# Sequence changes in a minibinder against a Marispirochaeta protein

The target is a putative ATP-dependent zinc protease domain-containing protein from Marispirochaeta.

Target sequence: MNEAKRAGWKEYVSLPELGLHRIVAKLDTGARSAALHASDILVYDSPGGPRVAFTVFPHRGLSGSGTRCTAPLVDRREVTNSGGAVQVRYIISTLLVLGSEAWTAEISLTDRTRMRYPMLLGRATLGDRFLVDPGRSYLMKRRKGKTQ

Starting binder sequence: MKYKYLKSEIEEFKNEGKKYFAGIFVFENENGIRVERVLMLPAELLPLFKKREDEIAEAFRKEIEKQFQ

Backbone model:
Amino acid sequence: MNEAKRAGWKEYVSLPELGLHRIVAKLDTGARSAALHASDILVYDSPGGPRVAFTVFPHRGLSGSGTRCTAPLVDRREVTNSGGAVQVRYIISTLLVLGSEAWTAEISLTDRTRMRYPMLLGRATLGDRFLVDPGRSYLMKRRKGKTQ
Amino acid sequence: MKYKYLKSEIEEFKNEGKKYFAGIFVFENENGIRVERVLMLPAELLPLFKKREDEIAEAFRKEIEKQFQ
């Protein structure tokens, strides 16, 4: 039984199998699952089963046109919004690294232009790995200059 | 973190009745972790894709390494 690590309400994470690093994620225990802001989401077939292509903007500001990623599609769900329109939710499964913890997580791809941070980690994703400190951020990278 | 280009794969698909392909580029870092990037084009551009494949792979490789900066 591992002791839970203390994390801030926002942290840097990495998605190594997507080649994405130092992504800011909000740790939001009010949400159940994880979400990654993505656009231009397209499902296509492959010999190993369905896959999804998507564009991620891992660093806000002037970082360019985004990064075009692909991953196996784990699940597809339809959700009806308040206006009656059907929205599709695409789920991928990929390695997630936060501090010293690394685990495979299911992440929904969402096209929300108003997301403050590129990624959100809900309570099902955090599990019993972390205690979330609402008054602090970036606790898992307390030493500055970790660019080497 | 350094990455090397391993290979590309082509997956054909249809979207709204038109034929496309996904060019999937695979890279691997020093620790054996693989990363994929994808370029999607109409099927008629496959010869151009094959002609420019190495240039596209190099651009992706540089972008992947830039994510560490």

All structures and effects on binding described here are computed, and none is measured.

## Trial 1: p.Glu63Ala

Glu63, in the binder's helix, forms a hydrogen bond with target Thr67. With alanine here, the design scores far below the starting sequence, which remains the running best. No reliable binding geometry emerges. Alanine lacks both the charge and the hydrogen-bonding ability of glutamate, and either loss may contribute.

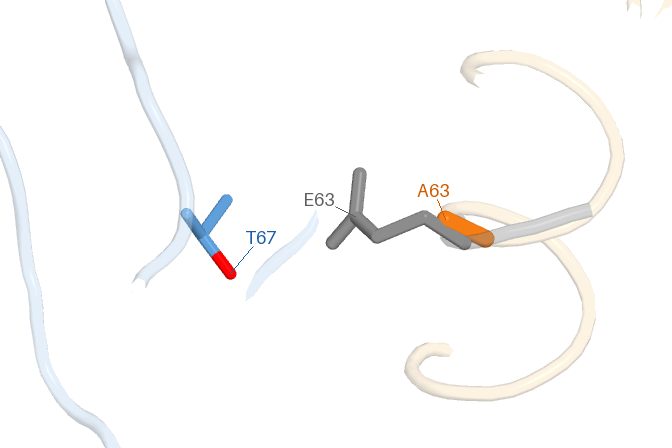
The p.Glu63Ala change beside target Thr67, with the old side chain in gray, the new one in orange and target residues in blue. Here and below, any dashes link polar atoms that lie close in one sampled model; the discussion ignores those that don't recur across predictions.

## Trial 2: p.Arg34His

Arg34, on the binder's third strand, only grazes target Glu17. The calculation strongly disfavors histidine and cannot place the variant on the target with confidence. So faint a contact does not explain the size of the effect.

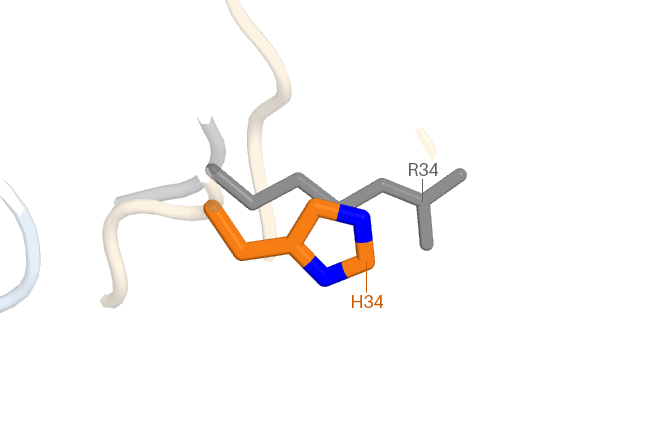
The p.Arg34His change, with no target residue near enough to be drawn.

## Trial 3: p.Arg37Met

Binder Arg37, also on the third strand, hydrogen-bonds to the backbone of target Leu18 and Gly19 and rests against Thr67. Methionine is expected to reduce affinity sharply, and the binding mode becomes uncertain. It offers a long, flexible chain but no hydrogen-bond donor, suggesting that arginine's polar tip matters.

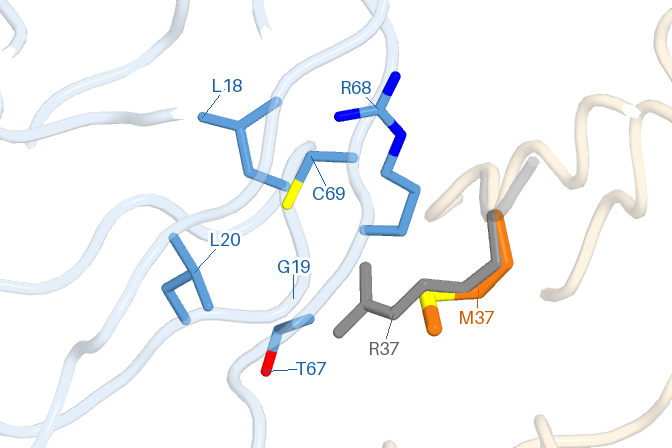
The p.Arg37Met variant superimposed on the earlier pose, near target Leu18, Gly19 and Thr67.

## Trial 4: p.Glu11Asp

Glu11, on the binder's first strand, lies against target Tyr44 and the adjoining loop residues Ser46 and Pro47. The modelled interface improves with aspartate, and the variant becomes the running best. Asp11 still touches Tyr44 and Ser46, gives up Pro47 and gains a hydrogen bond to Ser46. The shorter side chain probably holds the same negative charge at a better distance from the serine.

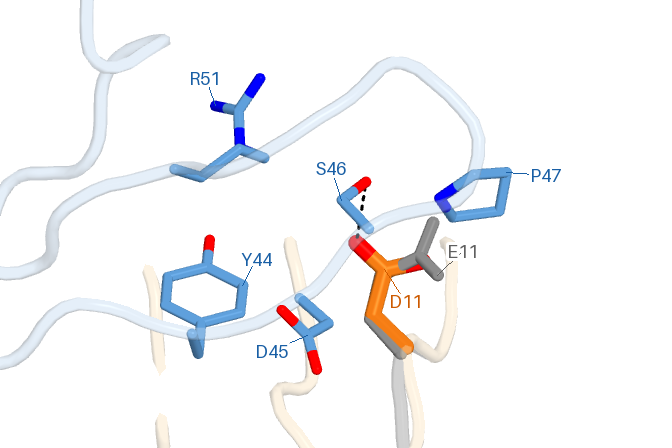
The p.Glu11Asp change near target Tyr44, Ser46 and Pro47.

## Trial 5: p.Arg37Phe

In the design now carrying Asp11, phenylalanine replaces the arginine that bonds to the backbone of target Leu18 and Gly19. The variant ranks much lower than the running best and has no dependable docked structure. Like methionine, the ring cannot donate hydrogen bonds, so nonpolar bulk appears a poor match for this stretch of backbone.

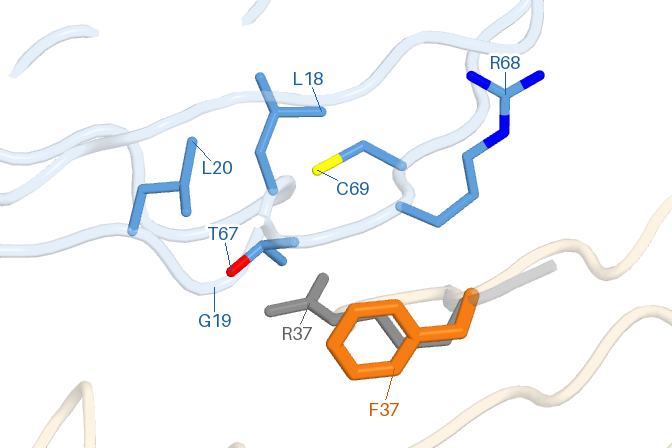
The p.Arg37Phe variant overlaid on the earlier pose, with target Leu18, Gly19 and Thr67.

## Trial 6: p.Glu63Pro

Proline takes the place of the binder's helical Glu63, a hydrogen-bond partner of target Thr67. The change is strongly disfavored, and the position of the binder is unresolved. Proline may distort the helix, but helix-friendly alanine also scores poorly, so the loss of glutamate itself is the simpler inference.

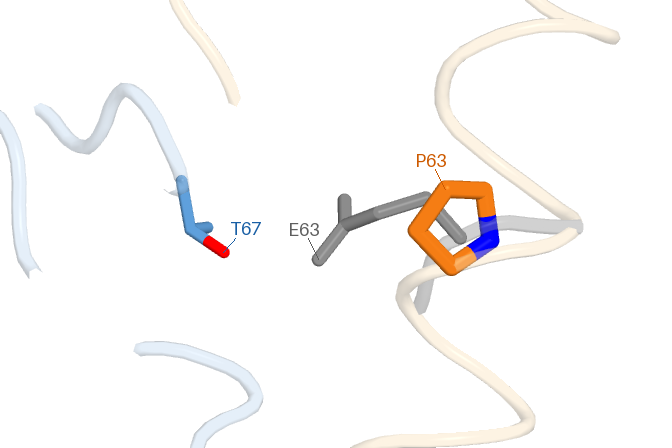
The p.Glu63Pro variant placed in the earlier pose beside target Thr67.

## Trial 7: p.Val38Ile

Val38, on the binder's third strand, sits against target Arg68 and Thr70. Isoleucine scores far below the running best, with no trustworthy model of the complex. Both residues are branched, hydrophobic and well suited to strands, so the added methylene group may simply exceed the available room.

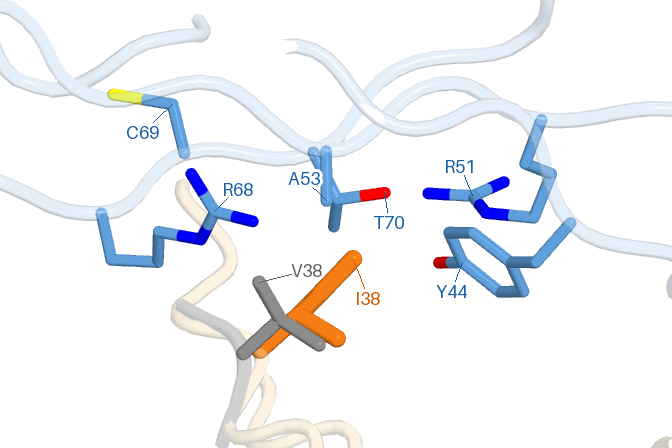
The p.Val38Ile variant superimposed on the earlier pose, near target Arg68 and Thr70.

## Trial 8: p.Ala22Ile

Ala22, on the binder's second strand, contacts target Tyr44, as do binder residues 11, 13, 24 and 40. A large reduction in affinity is expected with isoleucine, and the variant cannot be docked confidently. The tyrosine is already closely surrounded, and a bulkier residue probably crowds it or the neighboring binder side chains.

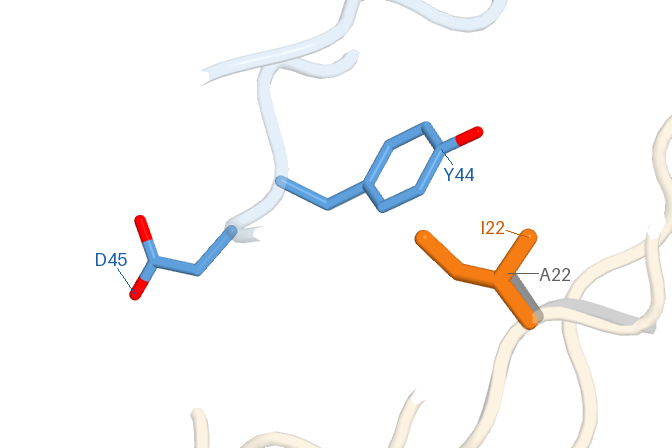
The p.Ala22Ile variant overlaid on the earlier pose, with target Tyr44 and Asp45.

## Trial 9: p.Glu63Gln

Glutamine substitutes for binder Glu63, which hydrogen-bonds to target Thr67. The design ranks much lower, and its placement on the target is unreliable. Glutamine is about the same size as glutamate and can still form hydrogen bonds. All three substitutions here remove the negative charge, which may matter either to the interface or to the binder's own fold.

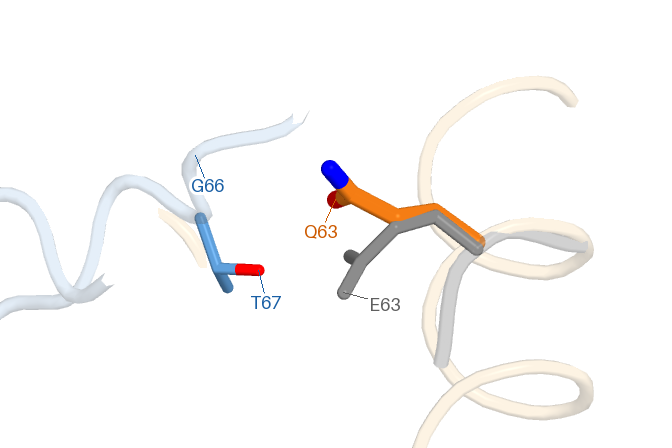
The p.Glu63Gln variant placed in the earlier pose near target Gly66 and Thr67.

## Trial 10: p.Phe68His

Phe68, near the end of the binder's helix, leans on target His21. Histidine is expected to enhance affinity, and it joins Asp11 in the running best. His68 keeps the contact with His21 and adds a hydrogen bond to it, so a ring with polar atoms seems to suit this polar partner better. Binder Glu63 meanwhile loses its hydrogen bond to target Thr67, which suggests that this bond alone does not explain the sensitivity of position 63.

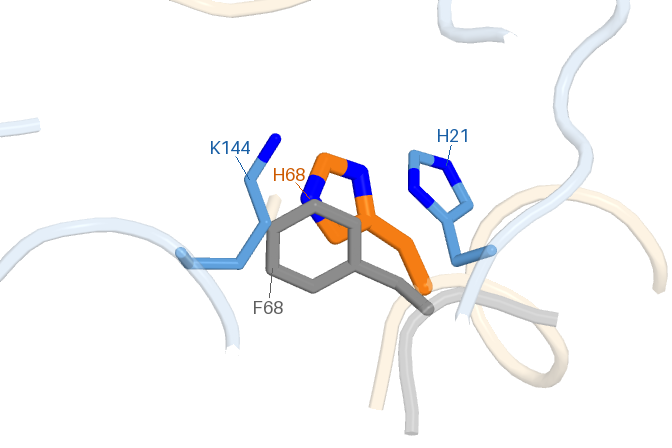
The p.Phe68His change with target His21 and Lys144.

## Trial 11: p.Val35Trp

In the design with Asp11 and His68, Val35 on the binder's third strand lies against target Gly19. Tryptophan is heavily disfavored by the calculation, which finds no convincing bound arrangement. Because glycine has no side chain, valine approaches the target backbone directly, and a large indole probably cannot fit there.

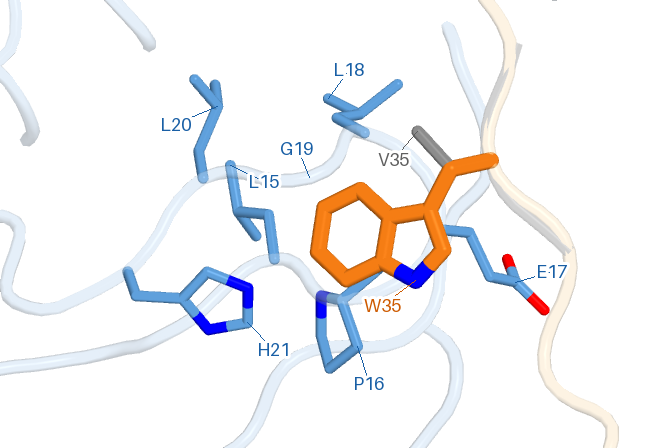
The p.Val35Trp variant superimposed on the earlier pose, beside target residues Leu15 through His21.

## Trial 12: p.Arg37Trp

Tryptophan replaces binder Arg37, which touches target Thr67 and bonds to the Leu18 and Gly19 backbone. The variant scores far below the running best, and its binding mode is undetermined. The indole has a hydrogen-bond donor, but it is rigid and uncharged and probably cannot reproduce arginine's reach and geometry.

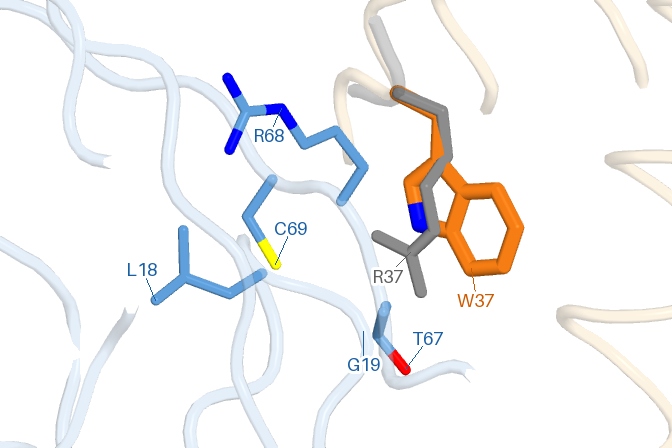
The p.Arg37Trp variant overlaid on the earlier pose, near target Leu18, Gly19 and Thr67.

## Trial 13: p.Arg37Thr

Threonine is substituted for the same binder arginine, the partner of target Leu18, Gly19 and Thr67. Affinity is expected to drop steeply, and no credible complex results. Threonine is polar and suits a strand, but is likely too short to reach the target backbone. Together, the substitutions at this position point to a need for length combined with a charged, hydrogen-bonding tip.

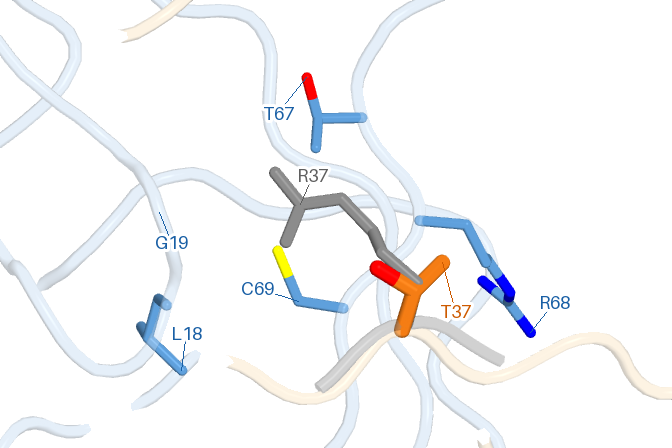
The p.Arg37Thr variant placed in the earlier pose, with target Leu18, Gly19 and Thr67.

## Trial 14: p.Phe13Gln

Phe13, on the binder's first strand, covers target Leu42 and Tyr44. The modelled interface deteriorates with glutamine. Gln13 keeps Tyr44 and reaches Asp45, hydrogen-bonding to its backbone, but no longer touches Leu42. Binder Asp11 also loses its Tyr44 contact and its hydrogen bond to Ser46. The new bond apparently cannot make up for the lost hydrophobic fit and the disturbance nearby.

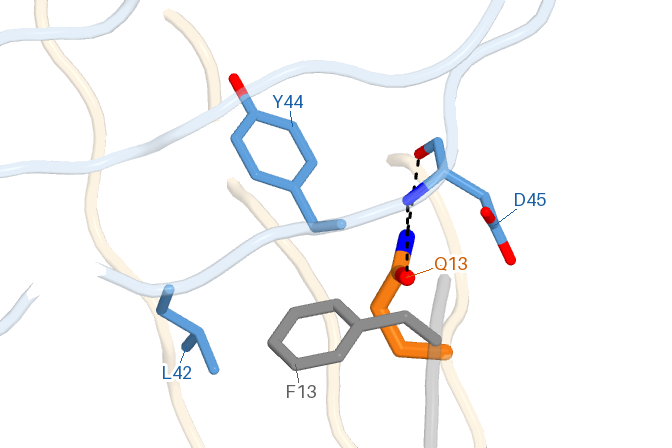
The p.Phe13Gln change near target Leu42, Tyr44 and Asp45.

## Trial 15: p.Glu36Gln

Glu36, on the binder's third strand, forms a salt bridge with target Arg51. With glutamine, the design ranks much lower than the running best. Gln36 hydrogen-bonds to Arg51 and touches Thr70, while binder Asp11 loses its hydrogen bond to Ser46. A neutral amide seems an inadequate substitute for the charge pair, although the loss at Asp11 may share in the effect.

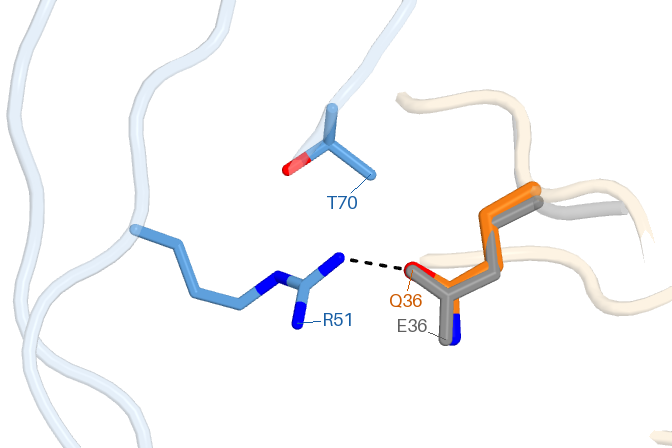
The p.Glu36Gln change with target Arg51 and Thr70.

## Trial 16: p.Phe13Tyr

Tyrosine adds a hydroxyl to the ring of binder Phe13, which rests on target Leu42 and Tyr44. The calculation strongly disfavors the change and leaves the binder's placement in doubt. The hydroxyl may be crowded or lack a partner. As with glutamine, a polar group appears ill suited to this hydrophobic patch.

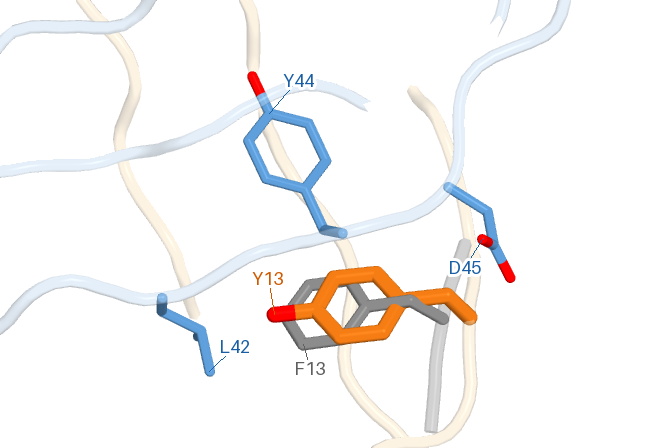
The p.Phe13Tyr variant superimposed on the earlier pose, near target Leu42, Tyr44 and Asp45.

## Final design and interface preferences

The best design overall carries p.Glu11Asp/p.Phe68His. It ranks far higher than the starting sequence, and its interface is predicted with confidence.

Final binder sequence: MKYKYLKSEIDEFKNEGKKYFAGIFVFENENGIRVERVLMLPAELLPLFKKREDEIAEAFRKEIEKQHQ

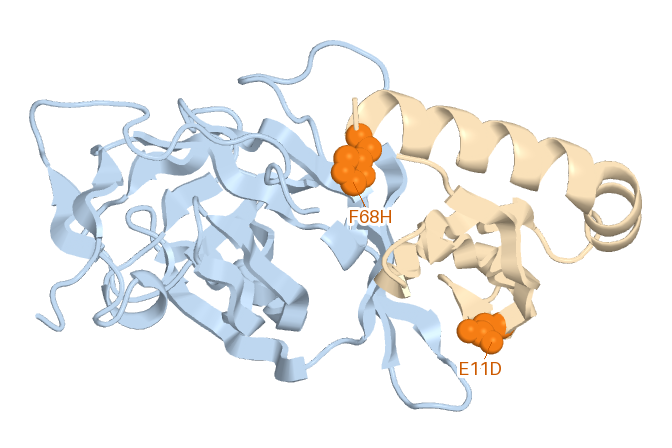
The whole final complex, with the target in pale blue, the binder in pale orange and the side chains of Asp11 and His68 as orange spheres.

The predictions favor a snug hydrophobic surface around target Leu42 and Tyr44, with phenylalanine at binder position 13 and a small residue at 22. Binder Ile24 and Met40 complete that surface, though neither is varied in these trials. Compact valines are preferred at position 35, against target Gly19, and at 38, against target Arg68 and Thr70.

Among polar contacts, the predictions favor arginine at binder position 37 for the target's Leu18 and Gly19 backbone, and a negative charge at 36 opposite target Arg51. Both gains coincide with a new hydrogen bond from a side chain much like the original: aspartate at 11 to target Ser46, and histidine at 68 to target His21. Binder Arg34 and Glu63 are also best retained, although their contacts do not fully explain why.

The changes to avoid, according to the calculation, are added bulk at binder positions 22, 35 and 38, polar groups at 13, and loss of the charged side chains at 34, 36, 37 and 63.